# Designing a minibinder against a Heyndrickxia cell wall-binding protein

The target is a cell wall-binding protein from Heyndrickxia.

Target sequence: MKKYFKSLLALTLLISSGLFIFPNGKAEAATSSWQSVTKISGCKVRVWTDYTIYTSNADTIDSYLESNGHCGRLEYEGMSAQQNENANFYSKNRFNGYFSNRTPIKRFNLDNFTGRFTGTTKGIYVNALVWKAGKKSTTATLVSSVPLTVYKR

Starting binder sequence: FDDDVNLEKANKEVTYEELMNAPDKEEFAKLVIQLVLILIKEYKLTEKNQRKVMKIAKKILRAYLKGKYGLDRVEVIIMAQQAVKMAAESQ

Folding the sequences together gives this model.
């Protein structure tokens, strides 16, 4: 309930302010909670997105990964946007890389998914597998954004 | 795939290297099931959620084994882990 209440308030505010610009989204940027990375003591990563609600006018989901500063150099793989529990609905954009503090902004084009945004909305997450750079012997940790709402387009 | 969840098997770590270097799709699928069992134990999922997650993981793996949706190993790992995390957040 708290999460939906905050999203509802943000939606209301953004609708009112959209009269002067071409809005791409209706909610404030959101950062996930800190998520522990397996086998790296004190290392946490979180996921930023530029909105939590993406209207029909939005072109991309913009996102980055951010370290809490206790990770050293991290690698990430498979950074993508996907519908929860749907193996046939994910962004065709997929990113790999490394970071110590945060990644550059990665953009997931909303018209470049394996399926179409039909129906009223879809629930989407930005996900990535993360591990300490150079360590192939560890299990990669999944880090995820807060749930995102993407409107029909 | 076995329909039952057996957490006694959830003691053996599965590394990313093992998953990506599995010699074929079938061995990879077995390692993903092992990964899911480890995560079920780690997140202390309820019995209901254990069955739900295992069913989802098996569905993803059946699609992967049949070559559906252009799935590769990275996508399967992500989707399997996400299923566990989502179940944990709901309980």
């Amino acid at each position: 309930m708290k999460k939906y209440f905050k999203s509802l308030l943000a939606l209301t505010l953004l609708i009112s302010s959209g009269l002067f610009i071409f809005p791409n989204g209706k909610a404030e940027a959101a950062t996930s909670s800190w998520q522990s990375v397996t086998k790296i003591s004190g290392c946490k990563v979180r996921v930023w997105t530029d909105y939590t609600i993406y209207t029909s006018n939005a072109d991309t989901i913009d996102s980055y990964l951010e370290s809490n500063g206790h990770c050293g150099r991290l690698e990430y793989e498979g950074m993508s946007a996907q519908q929860n529990e749907n193996a046939n609905f994910y962004s065709k954009n997929r990113f790999n890389g490394y970071f110590s503090n945060r990644t550059p902004i990665k953009r997931f084009n909303l018209d470049n998914f394996t399926g179409r945004f039909t129906g009223t909305t879809k629930g989407i997450y930005v996900n990535a597998l993360v591990w300490k750079a150079g360590k192939k012997s560890t299990t990669a940790t999944l880090v995820s954004s807060v749930p995102l709402t993407v409107y029909k387009r | 795939f076995d329909d039952d969840v057996n957490l006694e098997k959830a003691n053996k770590e599965v590394t990313y290297e093992e998953l990506m270097n599995a010699p074929d799709k079938e061995e990879f699928a077995k390692l993903v099931i092992q990964l899911v069992l480890i995560l079920i134990k780690e997140y202390k999922l309820t019995e209901k959620n254990q069955r739900k997650v295992m069913k989802i993981a098996k569905k993803i793996l059946r699609a992967y084994l049949k070559g559906k949706y252009g799935l590769d190993r990275v996508e399967v790992i992500i989707m399997a882990q996400q299923a566990v995390k989502m179940a944990a957040e709901s309980q």

All structures and binding changes described here are computed predictions, not measurements.

## Step 1

Problem: The starting binder is the first template, the design to beat. Its Tyr16, in helix 2, hydrogen-bonds to target Glu77, packs against Trp131 and Ala140, and pairs backbones with Thr138. Its loop residue Asp72 forms a salt bridge with target Arg94. What happens on mutating tyrosine 16 to valine and aspartate 72 to proline?

Solution: Predicted affinity decreases sharply, and the binder has no reliable placement. Losing the ring, losing the charge or stiffening the loop could each be responsible.

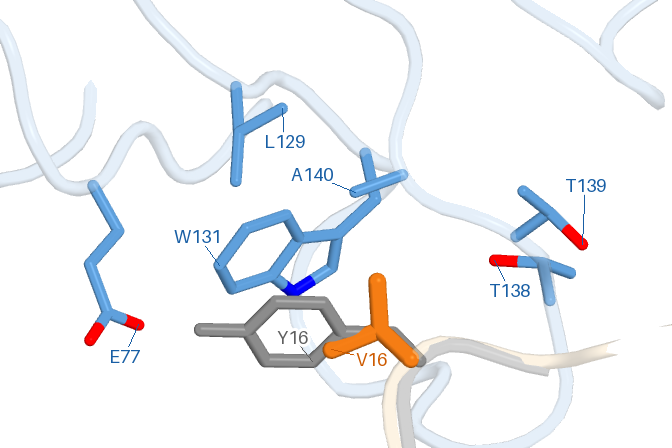
Tyrosine 16 to valine, overlaid on the template's pose near target Glu77 and Trp131, with the old side chain gray, the new one orange and target residues blue. Each close-up shows one of several predicted models, with close polar atoms joined by dashes; the text goes by what most predictions agree on, which may be fewer bonds.

## Step 2

Problem: Binder Ile78, in helix 5, rests against target Gly78, Asn127, Leu129 and Leu142. How does isoleucine 78 to histidine fare?

Solution: The modelled interaction gets much weaker, with no dependable binding geometry. A flat, polar ring probably suits this leucine-lined patch poorly.

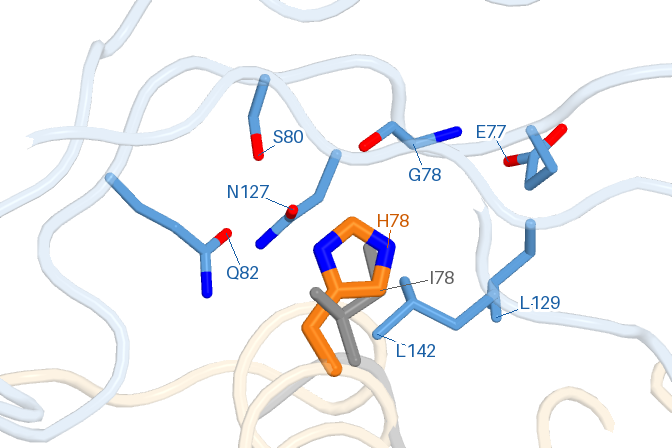
Isoleucine 78 to histidine, near target Asn127, Leu129 and Leu142.

## Step 3

Problem: Binder Tyr16 hydrogen-bonds to target Glu77, while Val74, in helix 5, packs against Glu77 and Arg94. What follows from tyrosine 16 to phenylalanine with valine 74 to threonine?

Solution: Predicted affinity decreases greatly. Phe16 lies against target Glu77, Leu129 and Trp131 without the Glu77 hydrogen bond, and Thr74 only grazes the surface. Binder Glu17 also loses its backbone bond to target Lys136. Either mutation could be the cause.

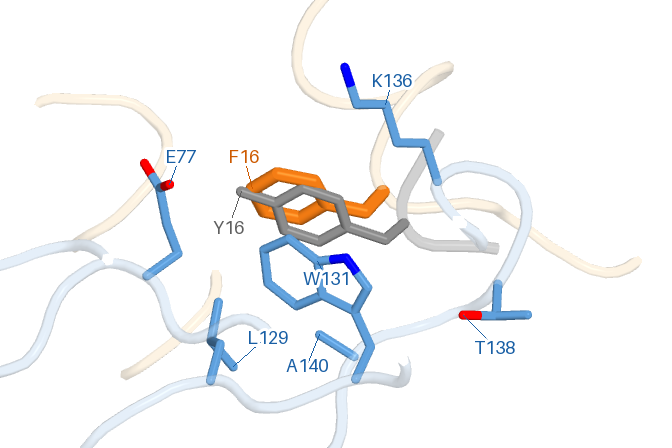
Tyrosine 16 to phenylalanine, beside target Glu77, Leu129 and Trp131.

## Step 4

Problem: Binder Ile78 touches target Leu129 and Leu142, among others. What does isoleucine 78 to valine do?

Solution: The modelled interaction becomes far weaker, and the binder's position is uncertain. Valine is hydrophobic but a carbon smaller. Taken with histidine, this suggests that isoleucine's size and shape both matter.

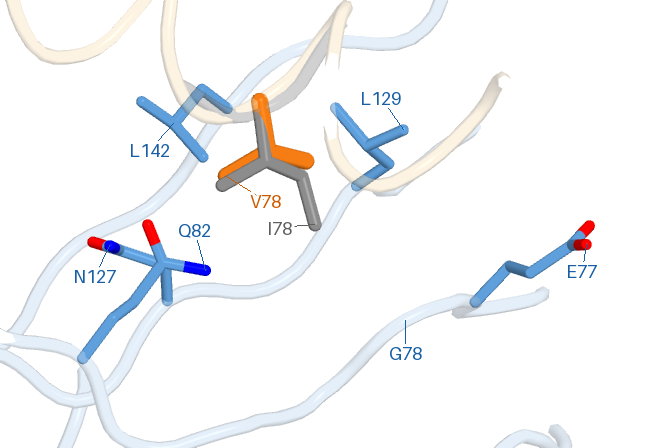
Isoleucine 78 to valine, overlaid on the template's pose near target Leu129 and Leu142.

## Step 5

Problem: Binder Thr15, in the loop before helix 2, leans on target Ser137. What comes of threonine 15 to serine?

Solution: Predicted affinity decreases steeply, and no trustworthy pose emerges. The missing methyl group may help packing or loop shape, but the contacts do not explain so large an effect.

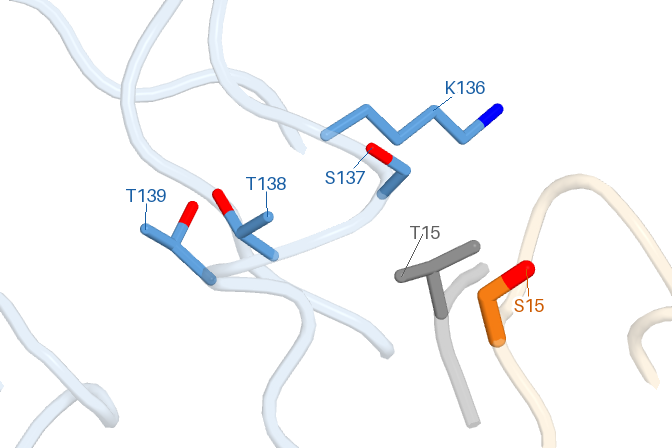
Threonine 15 to serine, near target Lys136, Ser137 and Thr138.

## Step 6

Problem: Binder Tyr69, in a loop, packs against target Asn88 and makes a backbone hydrogen bond to Tyr90. How does tyrosine 69 to lysine compare?

Solution: Predicted affinity is essentially unchanged, so the template stays. Lys69 only brushes target Asn88, while binder Glu13 and Tyr16 pick up contacts elsewhere. The ring appears dispensable.

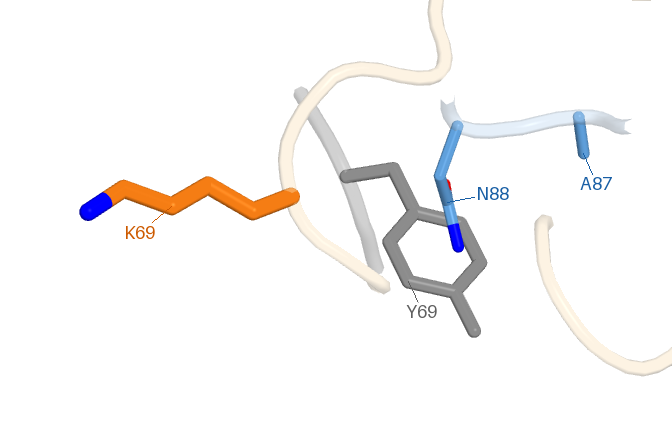
Tyrosine 69 to lysine, beside target Ala87 and Asn88.

## Step 7

Problem: Binder Val74 sits against target Glu77 and Arg94. What is the effect of valine 74 to phenylalanine?

Solution: The modelled interaction gets much weaker, with no credible docking arrangement. The ring is probably too bulky for this spot.

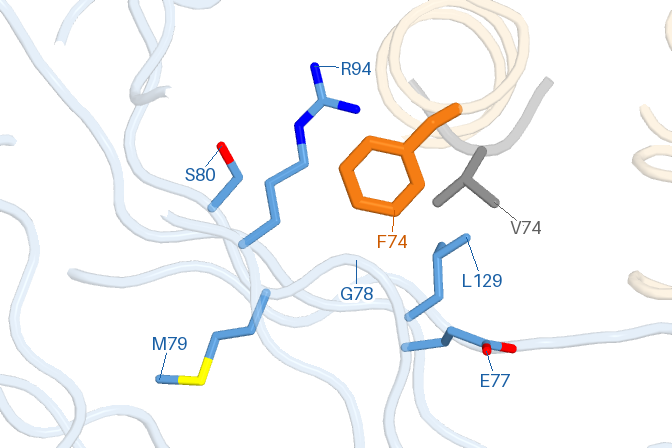
Valine 74 to phenylalanine, near target Glu77, Gly78 and Arg94.

## Step 8

Problem: Binder Val5, in helix 1, makes no lasting contact with the target. What happens with valine 5 to lysine?

Solution: Predicted affinity increases, and this design becomes the template. Lys5 also stays clear of the target, but binder Glu13 gains a hydrogen bond to the backbone of target Thr139, and Tyr16 gains packing against Leu129 and Lys136. Lysine favors helices more than valine does and may steady the fold, though no direct contact explains the gain.

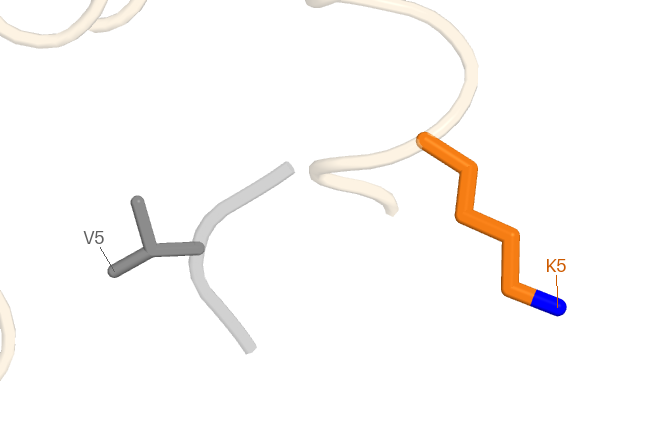
Valine 5 to lysine in the superimposed binders, with no target residue close enough to draw.

## Step 9

Problem: In this template, binder Val74 packs against target Arg94. How does valine 74 to leucine turn out?

Solution: The modelled interaction gets weaker. Leu74 also reaches target Glu77 and Gly78, but binder Tyr16 loses its contacts with Thr138 and Ala140, and binder Gln81 its bond to the Ala140 backbone. The larger side chain may nudge the binder out of place.

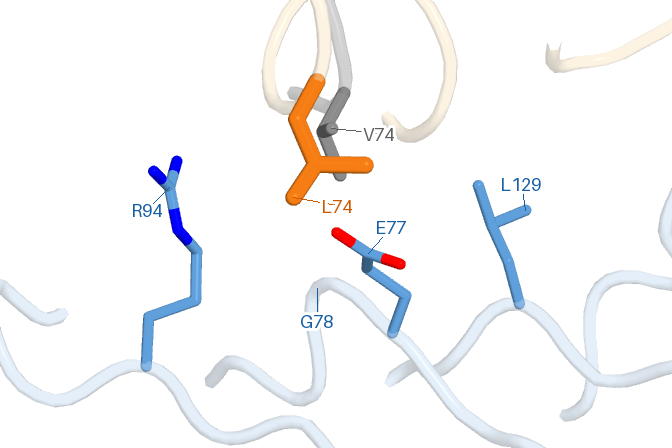
Valine 74 to leucine, among target Glu77, Gly78 and Arg94.

## Step 10

Problem: In helix 5, binder Glu75 packs against target Tyr90 and forms a salt bridge with Arg94. Binder Gln82 only skims target Asn84, Tyr125, Asn127 and Leu142. What results from glutamate 75 to alanine with glutamine 82 to phenylalanine?

Solution: Predicted affinity increases, and both mutations join the template. Ala75 stays against target Tyr90 and makes a backbone hydrogen bond to the target's Gln82. Phe82 settles against target Asn84, Glu85, Tyr125 and Leu142, although binder Tyr16 loses its hydrogen bonds to Glu77 and Thr138. The new ring plausibly covers a partly hydrophobic surface, and alanine may let the helix sit closer, but their contributions cannot be separated.

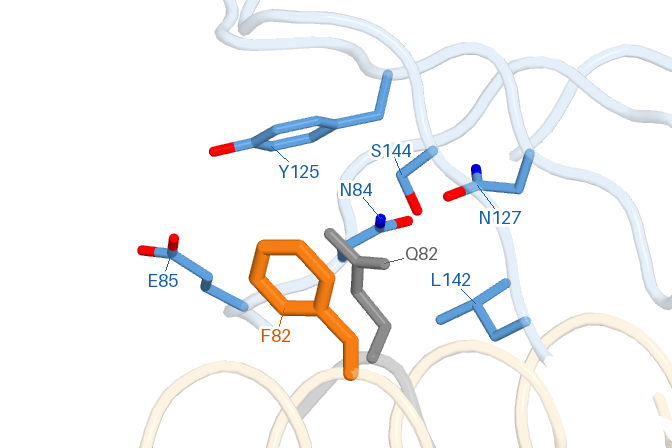
Glutamine 82 to phenylalanine, beside target Asn84, Glu85, Tyr125 and Leu142.

## Step 11

Problem: Binder Thr15 now touches target Lys136 and Ser137, and Val74 touches Gly78 and Arg94. What do threonine 15 to serine and valine 74 to isoleucine do together?

Solution: The modelled interaction gets weaker. Ser15 retains only target Ser137, and Ile74 only Arg94. Binder Lys85 also loses its bond to the backbone of target Leu142. Both mutations are suspects, given the earlier results at these positions.

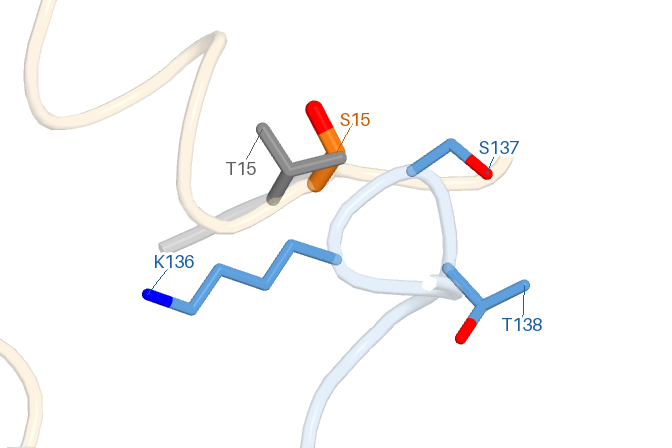
Threonine 15 to serine, beside target Lys136, Ser137 and Thr138.

## Step 12

Problem: Binder Val74 packs against target Gly78 and Arg94, while Ala75 contacts target Gln82 and Tyr90. What about valine 74 to isoleucine with alanine 75 to glutamate?

Solution: Predicted affinity decreases by a wide margin. Glu75 restores its salt bridge to target Arg94, but Ile74 makes only glancing contact, and binder Asp72 stops packing against target Tyr90. Larger neighbors may crowd this end of the helix, and the salt bridge does not appear to compensate.

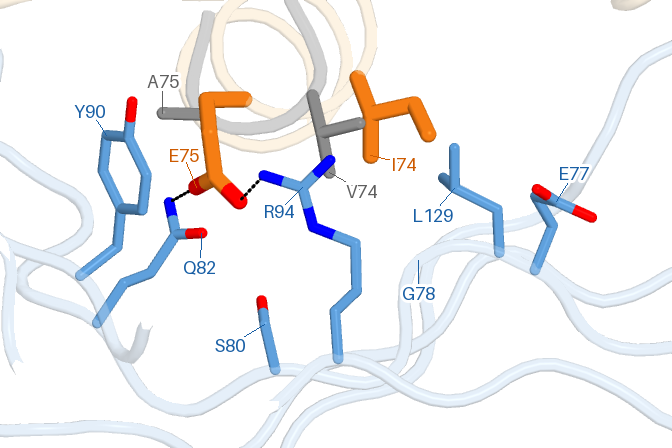
Valine 74 to isoleucine and alanine 75 to glutamate, near target Gln82, Tyr90 and Arg94.

## Step 13

Problem: Binder Glu13, in a loop, forms a salt bridge with target Lys39, packs against Thr138 and hydrogen-bonds to Thr139. What does glutamate 13 to aspartate change?

Solution: The modelled interaction stays about as strong, and the template keeps glutamate. Asp13 preserves the salt bridge to target Lys39 and a hydrogen bond to Thr139, suggesting that the acidic group matters more than its reach.

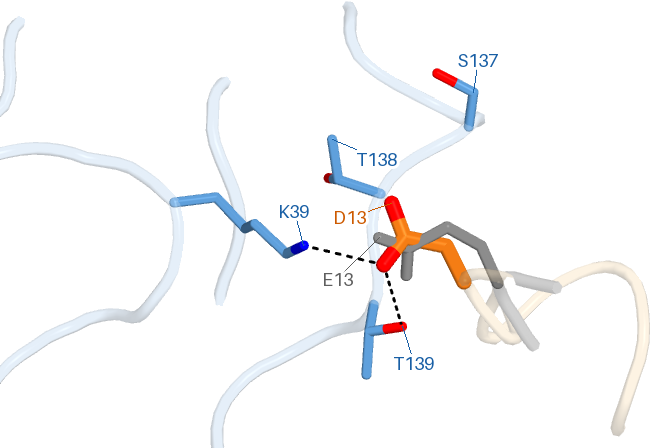
Glutamate 13 to aspartate, near target Lys39 and Thr139.

## Step 14

Problem: Binder Glu13 engages target Lys39 and Thr139, and Tyr69 rests on Asn88. How do glutamate 13 to isoleucine and tyrosine 69 to phenylalanine fare?

Solution: Predicted affinity decreases substantially. Phe69 still rests on target Asn88, whereas Ile13 has no salt bridge and just grazes Ser137 and Thr139. Since position 69 tolerates lysine in step 6, the lost acid is the likelier cause, though it is not tested alone.

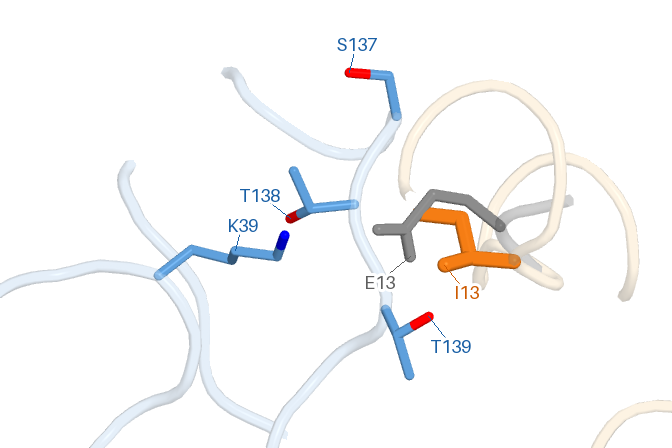
Glutamate 13 to isoleucine, near target Lys39, Ser137 and Thr139.

## Step 15

Problem: Binder Gly70, in a loop, hydrogen-bonds through its backbone to target Tyr90. What follows from glycine 70 to serine?

Solution: The modelled interaction gets weaker. Ser70 keeps that bond and adds contact with target Thr114, so the contacts do not explain the loss. The loop may need a backbone shape that glycine adopts more easily.

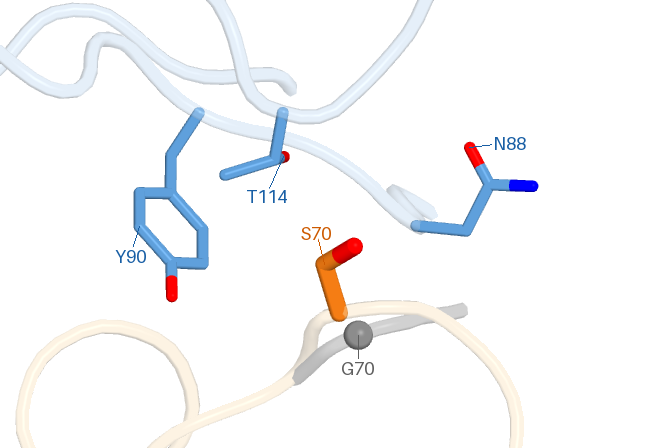
Glycine 70 to serine, near target Asn88, Tyr90 and Thr114.

## Step 16

Problem: Binder Glu13 pairs with target Lys39, and Tyr43, in helix 3, lightly touches Thr38 and Thr141. What comes of glutamate 13 to arginine with tyrosine 43 to phenylalanine?

Solution: A large decrease in predicted affinity follows. Arg13 scarcely reaches target Thr139, and Phe43 has no persistent contact. Replacing the acid with a positive charge near target Lys39 is the likely problem, but the mutation at 43 may contribute.

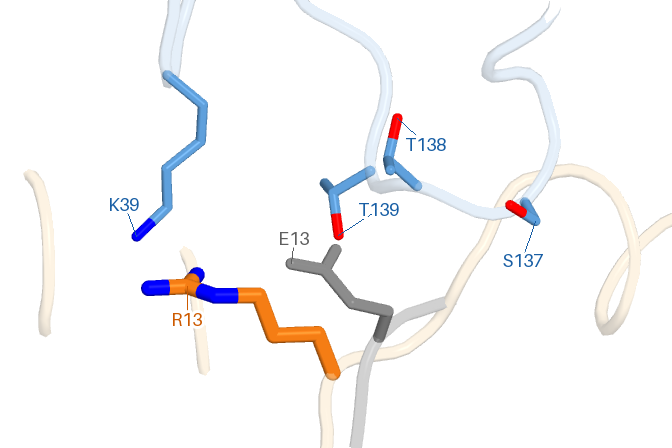
Glutamate 13 to arginine, near target Lys39, Thr138 and Thr139.

## Step 17

Problem: Binder Ala75 contacts target Gln82 and Tyr90. Further along helix 5, Lys85 hydrogen-bonds to target Gln35 and the backbone of Leu142, and packs against that leucine. What happens with alanine 75 to glycine and lysine 85 to arginine?

Solution: Predicted affinity decreases. Gly75 loses its bond to target Gln82 and its packing on Tyr90, while Arg85 keeps the hydrogen bonds but not the packing. Glycine may also loosen the helix, though neither mutation is isolated.

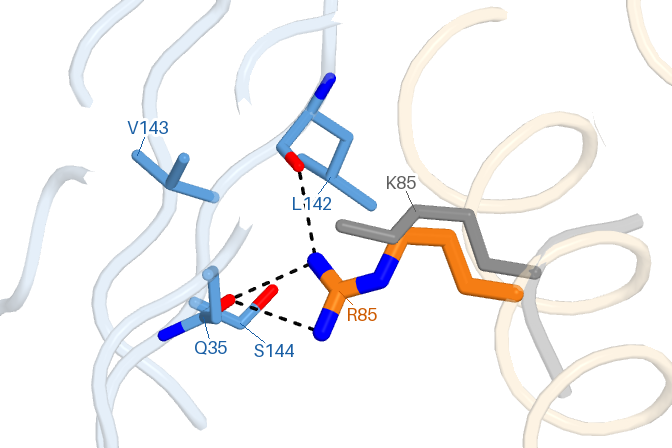
Lysine 85 to arginine, beside target Gln35 and Leu142.

## What the target wants from a binder

The best design is the template from step 10, carrying valine 5 to lysine, glutamate 75 to alanine and glutamine 82 to phenylalanine. Its predicted affinity is far higher than the starting binder's, and its interface is modelled with confidence.

Final binder sequence: FDDDKNLEKANKEVTYEELMNAPDKEEFAKLVIQLVLILIKEYKLTEKNQRKVMKIAKKILRAYLKGKYGLDRVAVIIMAQFAVKMAAESQ

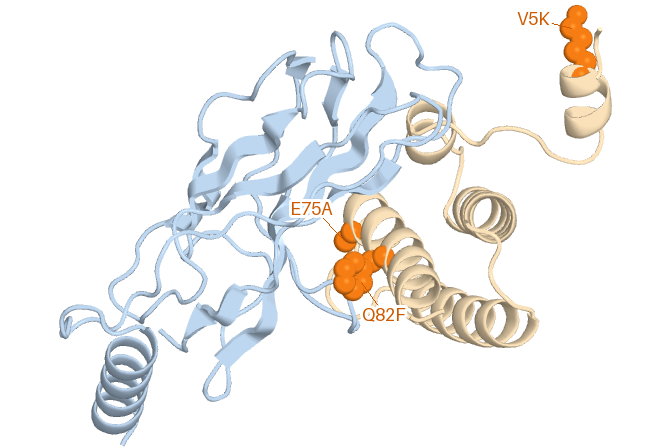
The final complex, with the target pale blue, the binder pale orange and side chains that differ from the start as orange spheres.

The predictions favor a closely fitted helix 5. Binder Ile77 and Ile78 supply aliphatic packing around target Leu129 and Leu142, and compact Val74 sits by Arg94. Small Ala75 against target Tyr90 and aromatic Phe82 against Tyr125 are favored as a pair. Binder Gln81 and Lys85 keep hydrogen bonds to the target backbone at Leu142.

Elsewhere, the predictions favor an acid at binder position 13 for target Lys39, threonine at 15, glycine at 70 and lysine at 5, away from the interface. Binder Tyr16 against target Trp131 and Asp72 against Arg94 appear worth keeping, although neither is tested alone. Position 69 seems more forgiving.

The modelled results argue against enlarging position 74, shrinking 78 or making it polar, trimming 15 to serine, and removing the negative charge at 13. Added contacts, as with Leu74 and Ser70, do not by themselves raise predicted affinity.